# Nanobody substitutions against a plant fructosidase inhibitor

The target is cell wall / vacuolar inhibitor of fructosidase 2 from Arabidopsis thaliana.

Target sequence: KSNTTTIIESTCKTTNYYKFCVSALKSDPRSPTADTKGLASIMVGVGMTNATSTANYIAGNLSATVKDTVLKKVLQDCSEKYALAADSLRLTIQDLDDEAYDYASMHVLAAQDYPNVCRNIFRRVKGLAYPVEIRRREASLRRICGVVSGILDRLVE

Starting nanobody, numbered sequentially along the chain: EVQLVESGGGLVQPGGSLTLSCAASGFTVSDYDMAWYRQAPGKKRELVAGIYEAGIPLYDDSVKGRFTISRDNAKNSVYLQMNSLRAEDTAVYYCARVNGDSFDTDVDVWGQGTLVTVSS

Backbone model:
């Protein structure tokens, strides 16, 4: 019995983002032959792409076009946090390859926390609005990391 | 100022094809989850297809394999390619912006709708 739809569905039931999880895994051509570890790795890759794209977007589309030096510095700090999130997810791939699932969970949690640091910088600086572009991307990465964490829970058991 | 304008609806024979377009203004489509919904006479509005901010598509089972959602960031637009149309696809189709985690509860902007009629 080998049904990737069944394996994907059972895997995604452990997450708080079932529909997103199923859609993301079914969109990847590697999923039909993946075990649970492989499905986790696919989702980490989605997260790495998202975090890297967000870091580049903040630096190139937001920070580079802003004249206010305080806002510019805050945006640069945020871009660095998303780069660190991407790096933590890269380490998660290595952890999965090594079957070091406790370390994988730690690195995913770190990746999920770096966006919170960015948001909190905006909260501490009076008069700065947290850009909707960043808020939406924060929510997207949180969703992806939540799925990875849910899949990792299945592997740790 | 945020606005979604659908176009492309019309009368089509069973088995035919249509492309629906949704032009967005006042925001960037790639920053949001976006979706198409439809409402047939006497039925409640239902999700047809969505596209997550990350670019991942989602389809209702009734349209899988026949419909394709896509987005063109340069034109700030979302599309629904509808192939192999059936009579049960007859409905008003709405483009929507989702501002939250749920396509069921978090739509905050609706378009005006475009009518698709599938009739022999």
């Amino acid at each position: 019995k080998s049904n990737t739809t069944t394996i994907i569905e059972s895997t995604c039931k452990t997450t708080n983002y079932y529909k997103f999880c199923v859609s993301a895994l079914k969109s990847d051509p590697r999923s039909p032959t993946a075990d649970t570890k492989g499905l986790a790795s696919i989702m980490v890759g989605v997260g790495m792409t998202n975090a890297t794209s967000t870091a580049n977007y903040i630096a190139g589309n937001l920070s580079a076009t802003v004249k206010d030096t305080v806002l510019k510095k805050v945006l640069q700090d945020c871009s660095e946090k998303y780069a660190l999130a991407a790096d933590s997810l890269r380490l998660t791939i290595q952890d999965l390859d090594d079957e070091a699932y406790d370390y994988a969970s730690m690195h995913v949690l770190a990746a999920q926390d770096y966006p919170n640091v960015c948001r909190n910088i905006f909260r501490r600086v009076k008069g700065l609005a947290y850009p909707v572009e960043i808020r939406r991307r924060e929510a997207s990465l949180r969703r992806i990391c939540g799925v990875v964490s849910g899949i990792l829970d299945r592997l740790v058991e | 100022e945020v606005q979604l304008v659908e176009s492309g609806g019309g009368l089509v024979q069973p088995g035919g094809s249509l492309t629906l377009s949704c032009a967005a203004s006042g925001f960037t489509v790639s920053d949001y989850d976006m979706a198409w919904y439809r409402q047939a006479p006497g039925k409640k509005r239902e999700l047809v297809a969505g596209i997550y901010e990350a670019g991942i598509p989602l389809y209702d089972d009734s349209v899988k394999g026949r419909f394709t959602i896509s987005r063109d960031n340069a034109k700030n637009s979302v599309y629904l390619q509808m192939n192999s149309l059936r009579a049960e696809d007859t409905a008003v189709y709405y483009c929507a912006r989702v501002n939250g985690d749920s396509f069921d509860t978090d739509v905050d902007v609706w378009g005006q709708g475009t009518l698709v009629t599938v009739s022999s």

All structures and binding outcomes here are computational predictions, and none has been measured.

## 1. L58R and D104E

What happens when the binder takes L58R in CDR2 together with D104E in CDR3?

Predicted affinity stays about the same, so the starting sequence remains the working design. L58 only grazes target S23, whereas R58 lies against target K19, bringing two positive charges together. D104 forms a salt bridge with that lysine, but E104 finds no steady partner.

Elsewhere, binder N99 loses its hydrogen bond to target R136, while binder D33 gains a salt bridge to R136 and binder E53 settles against target S140. These gains may offset the losses.

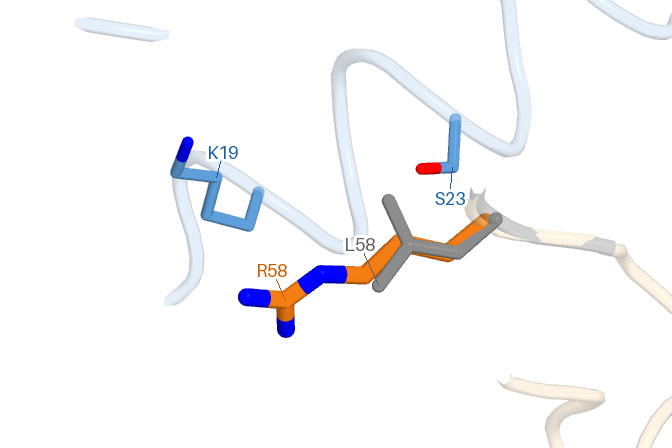
L58R is shown near target K19 and S23, with the old side chain gray, the new one orange and target residues blue. Throughout, dashed lines are the polar contacts of just the one model drawn; a bond that most other predictions lack is treated as absent in the text.

## 2. D33E

Does lengthening an acidic CDR1 side chain with D33E matter?

The substitution is expected to reduce affinity, and D33 stays. The aspartate forms a salt bridge with target R143, while the glutamate candidate cannot be placed reliably on the target. Since both carry the same charge, the position probably depends on side-chain length and geometry.

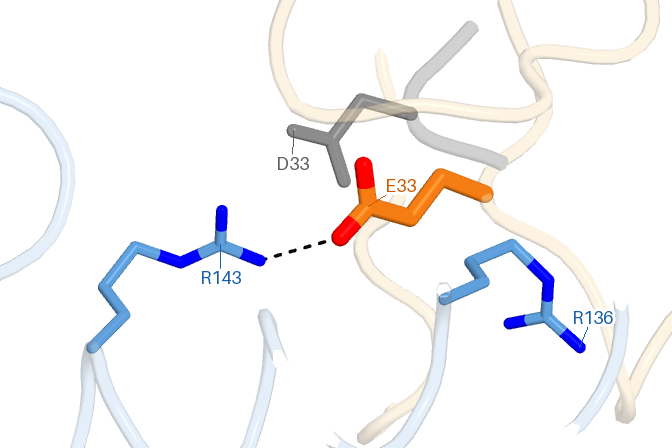
Binder D33E is shown with target R136 and R143.

## 3. E53I

How does the binder fare when E53I puts a hydrophobic side chain in place of a CDR2 acid?

A large gain in affinity is predicted, and this candidate becomes the working design. E53 hydrogen-bonds to target S140, whereas I53 rests against both S140 and R136 on a target helix. Arginine has a hydrocarbon stem beneath its charged tip, which may explain why a compact nonpolar neighbor suits this spot.

Binder D101 also gains a salt bridge with target R143, although binder D31 now sits near the like charge of target E133.

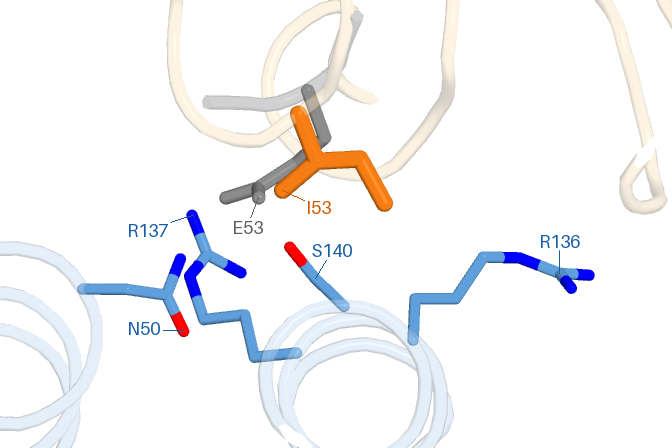
Binder E53I is shown among target N50, R136, R137 and S140.

## 4. P57Q and D101L

What follows from combining P57Q in CDR2 with D101L in CDR3?

Together they are expected to reduce affinity sharply, and neither is kept. In the working design, P57 lightly touches target S23 and S27, and D101 pairs with target R143. The candidate has no dependable binding pose. Replacing an acid with leucine beside an arginine is a plausible cause, but removing proline also frees the backbone, and this pair cannot separate the two effects.

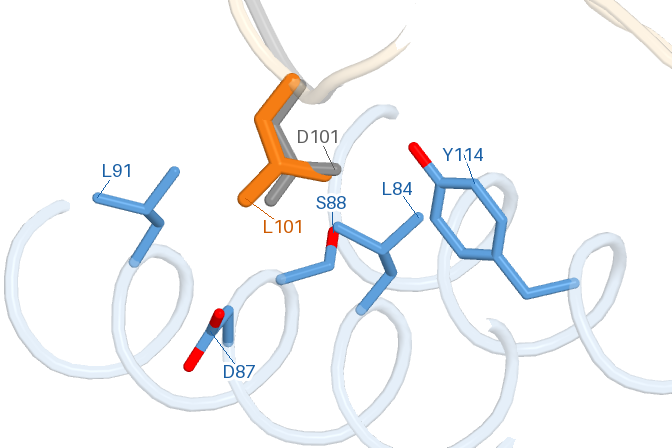
D101L is shown with the old binder laid onto the new pose, near target L84, D87, S88, L91 and Y114.

## 5. N99D

What does turning a CDR3 amide into an acid with N99D do?

It is expected to enhance affinity, and D99 joins the working design. N99 makes a hydrogen bond to target R136, while D99 forms salt bridges with both R135 and R136. Aspartate is nearly the same size as asparagine, so the benefit likely comes from placing a negative charge beside these adjacent arginines.

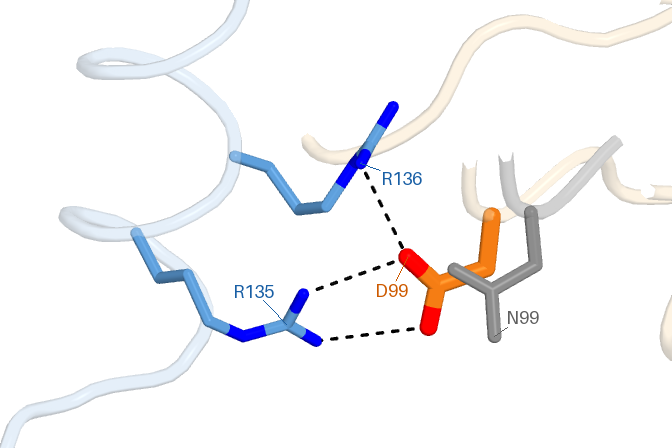
Binder N99D is shown beside target R135 and R136.

## 6. D101Q

How does exchanging a CDR3 acid for an amide with D101Q turn out?

Predicted affinity falls steeply, so D101 is retained. Its salt bridge with target R143 gives way to glancing contacts between Q101 and target Y17, A139 and R143. Binder D99 also loses its salt bridge to target R136.

New hydrogen bonds from binder D31 to target Y57 and, through backbone, to R136 apparently do not compensate. A short acid at position 101 may help seat CDR3 against this basic surface.

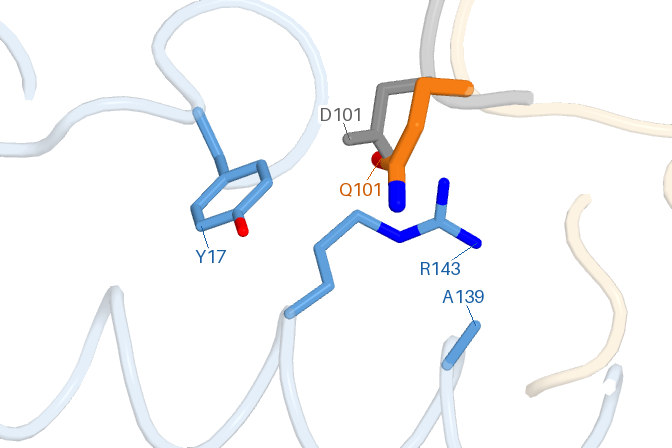
Binder D101Q is shown with target Y17, A139 and R143.

## 7. I53W

What is the effect of a larger hydrophobic side chain in CDR2, through I53W?

This is expected to reduce affinity greatly, and the working design keeps I53. Isoleucine fits against target R136 and S140, but with tryptophan no convincing complex emerges. The broad, rigid ring is probably too bulky for a space that accommodates either glutamate or isoleucine.

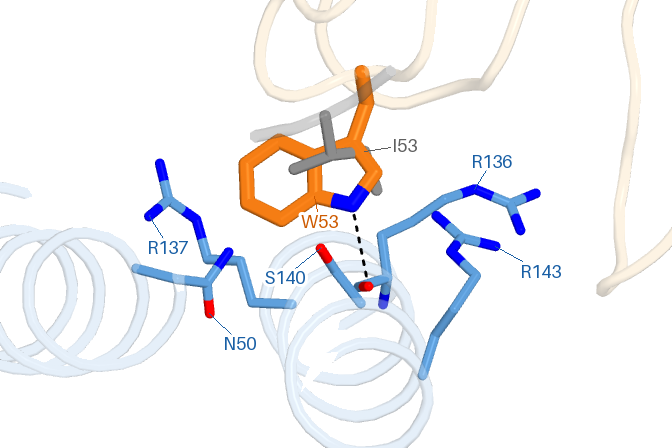
Binder I53W is shown with target N50, R136, R137, S140 and R143.

## 8. I56Q

What happens when I56Q makes a CDR2 side chain polar?

A large loss of affinity is predicted, and the candidate is set aside. I56 nestles against F20, S23 and A24 on a target helix, whereas the glutamine version has no reliable placement. The phenylalanine ring and alanine methyl group offer a nonpolar surface, where burying an amide would likely cost favorable interactions with water.

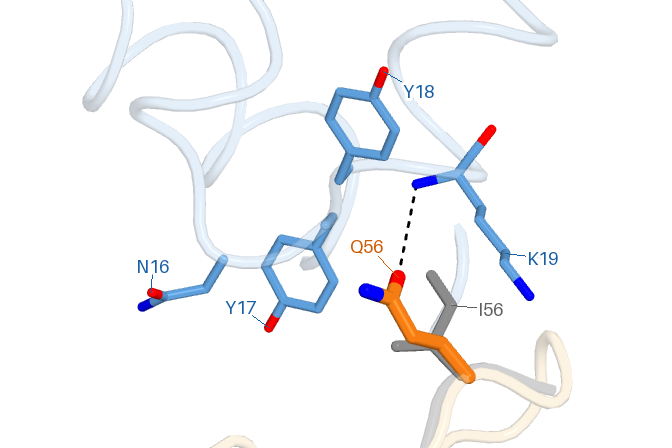
I56Q is shown with the old binder laid onto the new pose, near target N16, Y17, Y18 and K19.

## 9. T28S and V98T

How do T28S in CDR1 and V98T in CDR3 perform together?

The pair is expected to enhance affinity slightly, and both are carried forward. Binder position 28 has no lasting target contact before or after, and position 98 only brushes target R136 with either side chain.

Binder D101 comes to rest against target Y17 and loses its salt bridge with R143, which suggests that the value of this aspartate goes beyond that pairing. The contacts do not explain the small gain, and neither substitution can be credited alone.

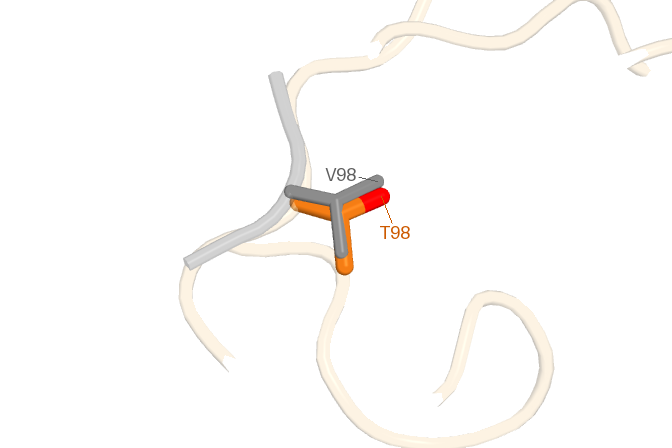
Binder V98T is shown with no target residue close enough to be drawn.

## 10. A54N

Does replacing a CDR2 alanine with an amide, A54N, make a difference?

Affinity is expected to be essentially unchanged, so A54 stays. Alanine skims target N50, S140 and I144, and asparagine adds equally faint contacts with F20 and V46. Binder S30 gains a backbone hydrogen bond to target R137 and binder D33 a salt bridge with target R136, but binder I53 loses its packing against target S140. These shifts may roughly cancel.

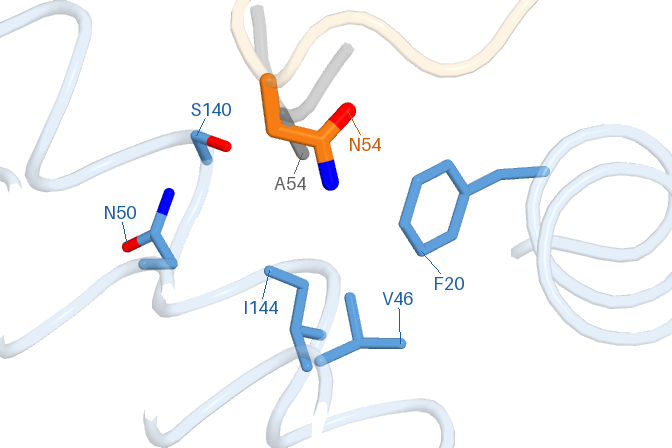
Binder A54N is shown among target F20, V46, N50, S140 and I144.

## 11. D33A

What comes of trimming a CDR1 acid to a methyl group with D33A?

The substitution is expected to reduce affinity severely and is not adopted. Alanine cannot form the salt bridge that D33 makes with target R143, and the binder's position on the target becomes uncertain. Taken with D33E, this suggests that the site needs both the charge and the short reach of aspartate.

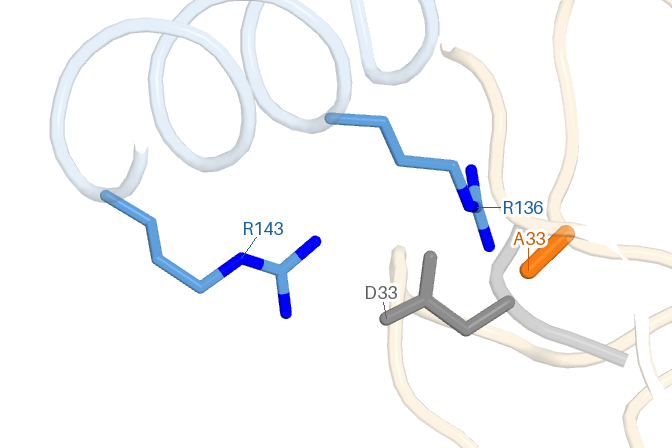
Binder D33A is shown beside target R136 and R143.

## 12. P57S

How does the binder respond when P57S replaces the CDR2 proline with serine?

Little change in affinity is predicted, and the working design stands. P57 grazes target S23 and S27, while S57 grazes only S23. Binder S30 gains hydrogen bonds to target R137, and binder D33 adds a salt bridge with target R136, without a clear overall benefit. The proline ring therefore seems dispensable.

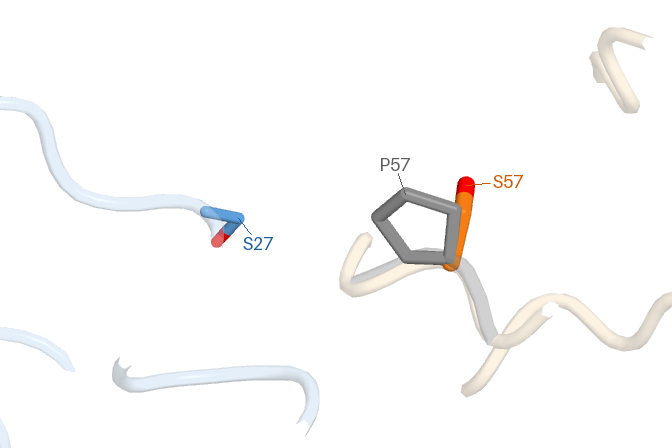
Binder P57S is shown near target S27.

## 13. L58R

What does L58R do on its own in the current working design?

It probably reduces predicted affinity, although the result is uncertain, and L58 is kept. Leucine now lies against target K19 and S23, while arginine retains only K19. Binder D104 loses its salt bridge to that lysine, and binder Y52 loses its hydrogen bond to the backbone of target F20.

Binder S30 and D33 gain the same contacts as with P57S. A positive charge beside K19 may be a mild liability, though the first candidate, with D104E and a different background, shows no net penalty.

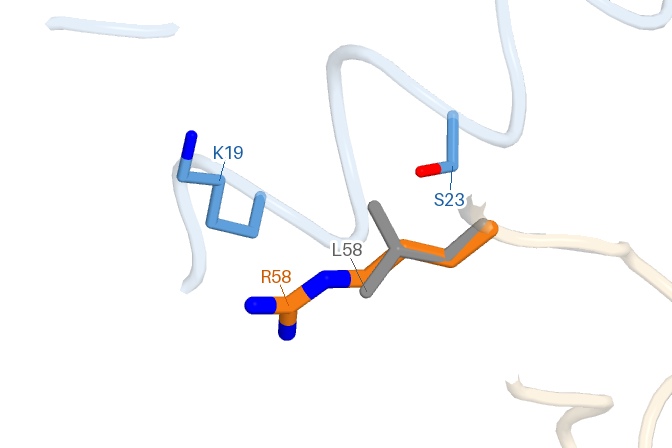
Binder L58R is shown with target K19 and S23.

## 14. P57L

What happens when P57L puts leucine in place of the CDR2 proline?

This is expected to enhance affinity slightly, and L57 enters the working design. Where proline lightly touches target S23 and S27, leucine just brushes S23. Backbone hydrogen bonds appear between binder S30 and target R137, and between binder D101 and target R143. With so little direct contact, the benefit may come from a small shift in how the binder sits.

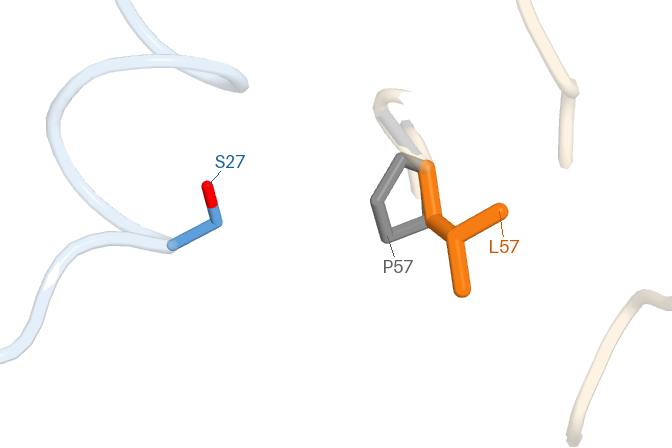
Binder P57L is shown near target S27.

## 15. D99Q

How does a longer, neutral side chain in CDR3, introduced by D99Q, fare?

It is expected to reduce affinity, so D99 remains. The salt bridges with target R135 and R136 give way to a backbone hydrogen bond with R136. Binder G100 and D101 also lose their backbone hydrogen bonds to target R136 and R143, respectively.

New hydrogen bonds from binder S30 and T98, and a restored salt bridge between D101 and target R143, appear insufficient. Aspartate outperforms both amides tried here, pointing to charge as the useful feature.

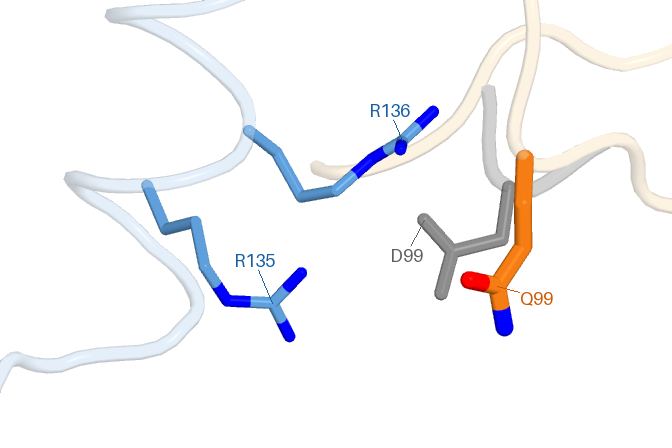
Binder D99Q is shown beside target R135 and R136.

## The resulting design and the target's preferences

The best design overall carries T28S, E53I, P57L, V98T and N99D. Together they are expected to enhance affinity greatly over the start, and the interface is modelled with confidence.

Final sequence: EVQLVESGGGLVQPGGSLTLSCAASGFSVSDYDMAWYRQAPGKKRELVAGIYIAGILLYDDSVKGRFTISRDNAKNSVYLQMNSLRAEDTAVYYCARTDGDSFDTDVDVWGQGTLVTVSS

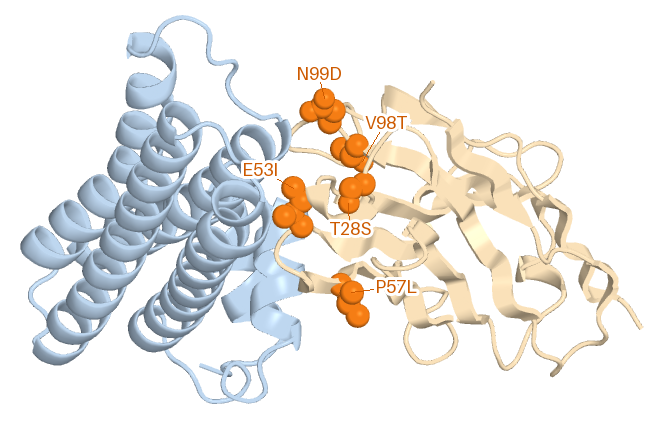
The whole final complex is shown with the target pale blue, the binder pale orange and side chains that differ from the start as orange spheres.

The predictions favor short acids facing the target's arginines: binder D33 at R143, D99 at R135 and R136, and D101 beside Y17 and R143. Binder D104 also pairs with target K19, though its contribution is not tested alone.

They also favor moderately sized nonpolar side chains in CDR2, with I53 against target R136 and S140, I56 against F20, S23 and A24, and probably L58 against K19. Binder Y52, never varied, lies against target F20 and R143. Binder positions 54 and 57 look more tolerant, with a slight preference for leucine at 57.

The changes to avoid in the binder, on these predictions, are removing the charge at 33, 99 or 101, lengthening the acid at 33, placing glutamate or tryptophan at 53, putting a polar amide at 56 and, less certainly, introducing arginine at 58.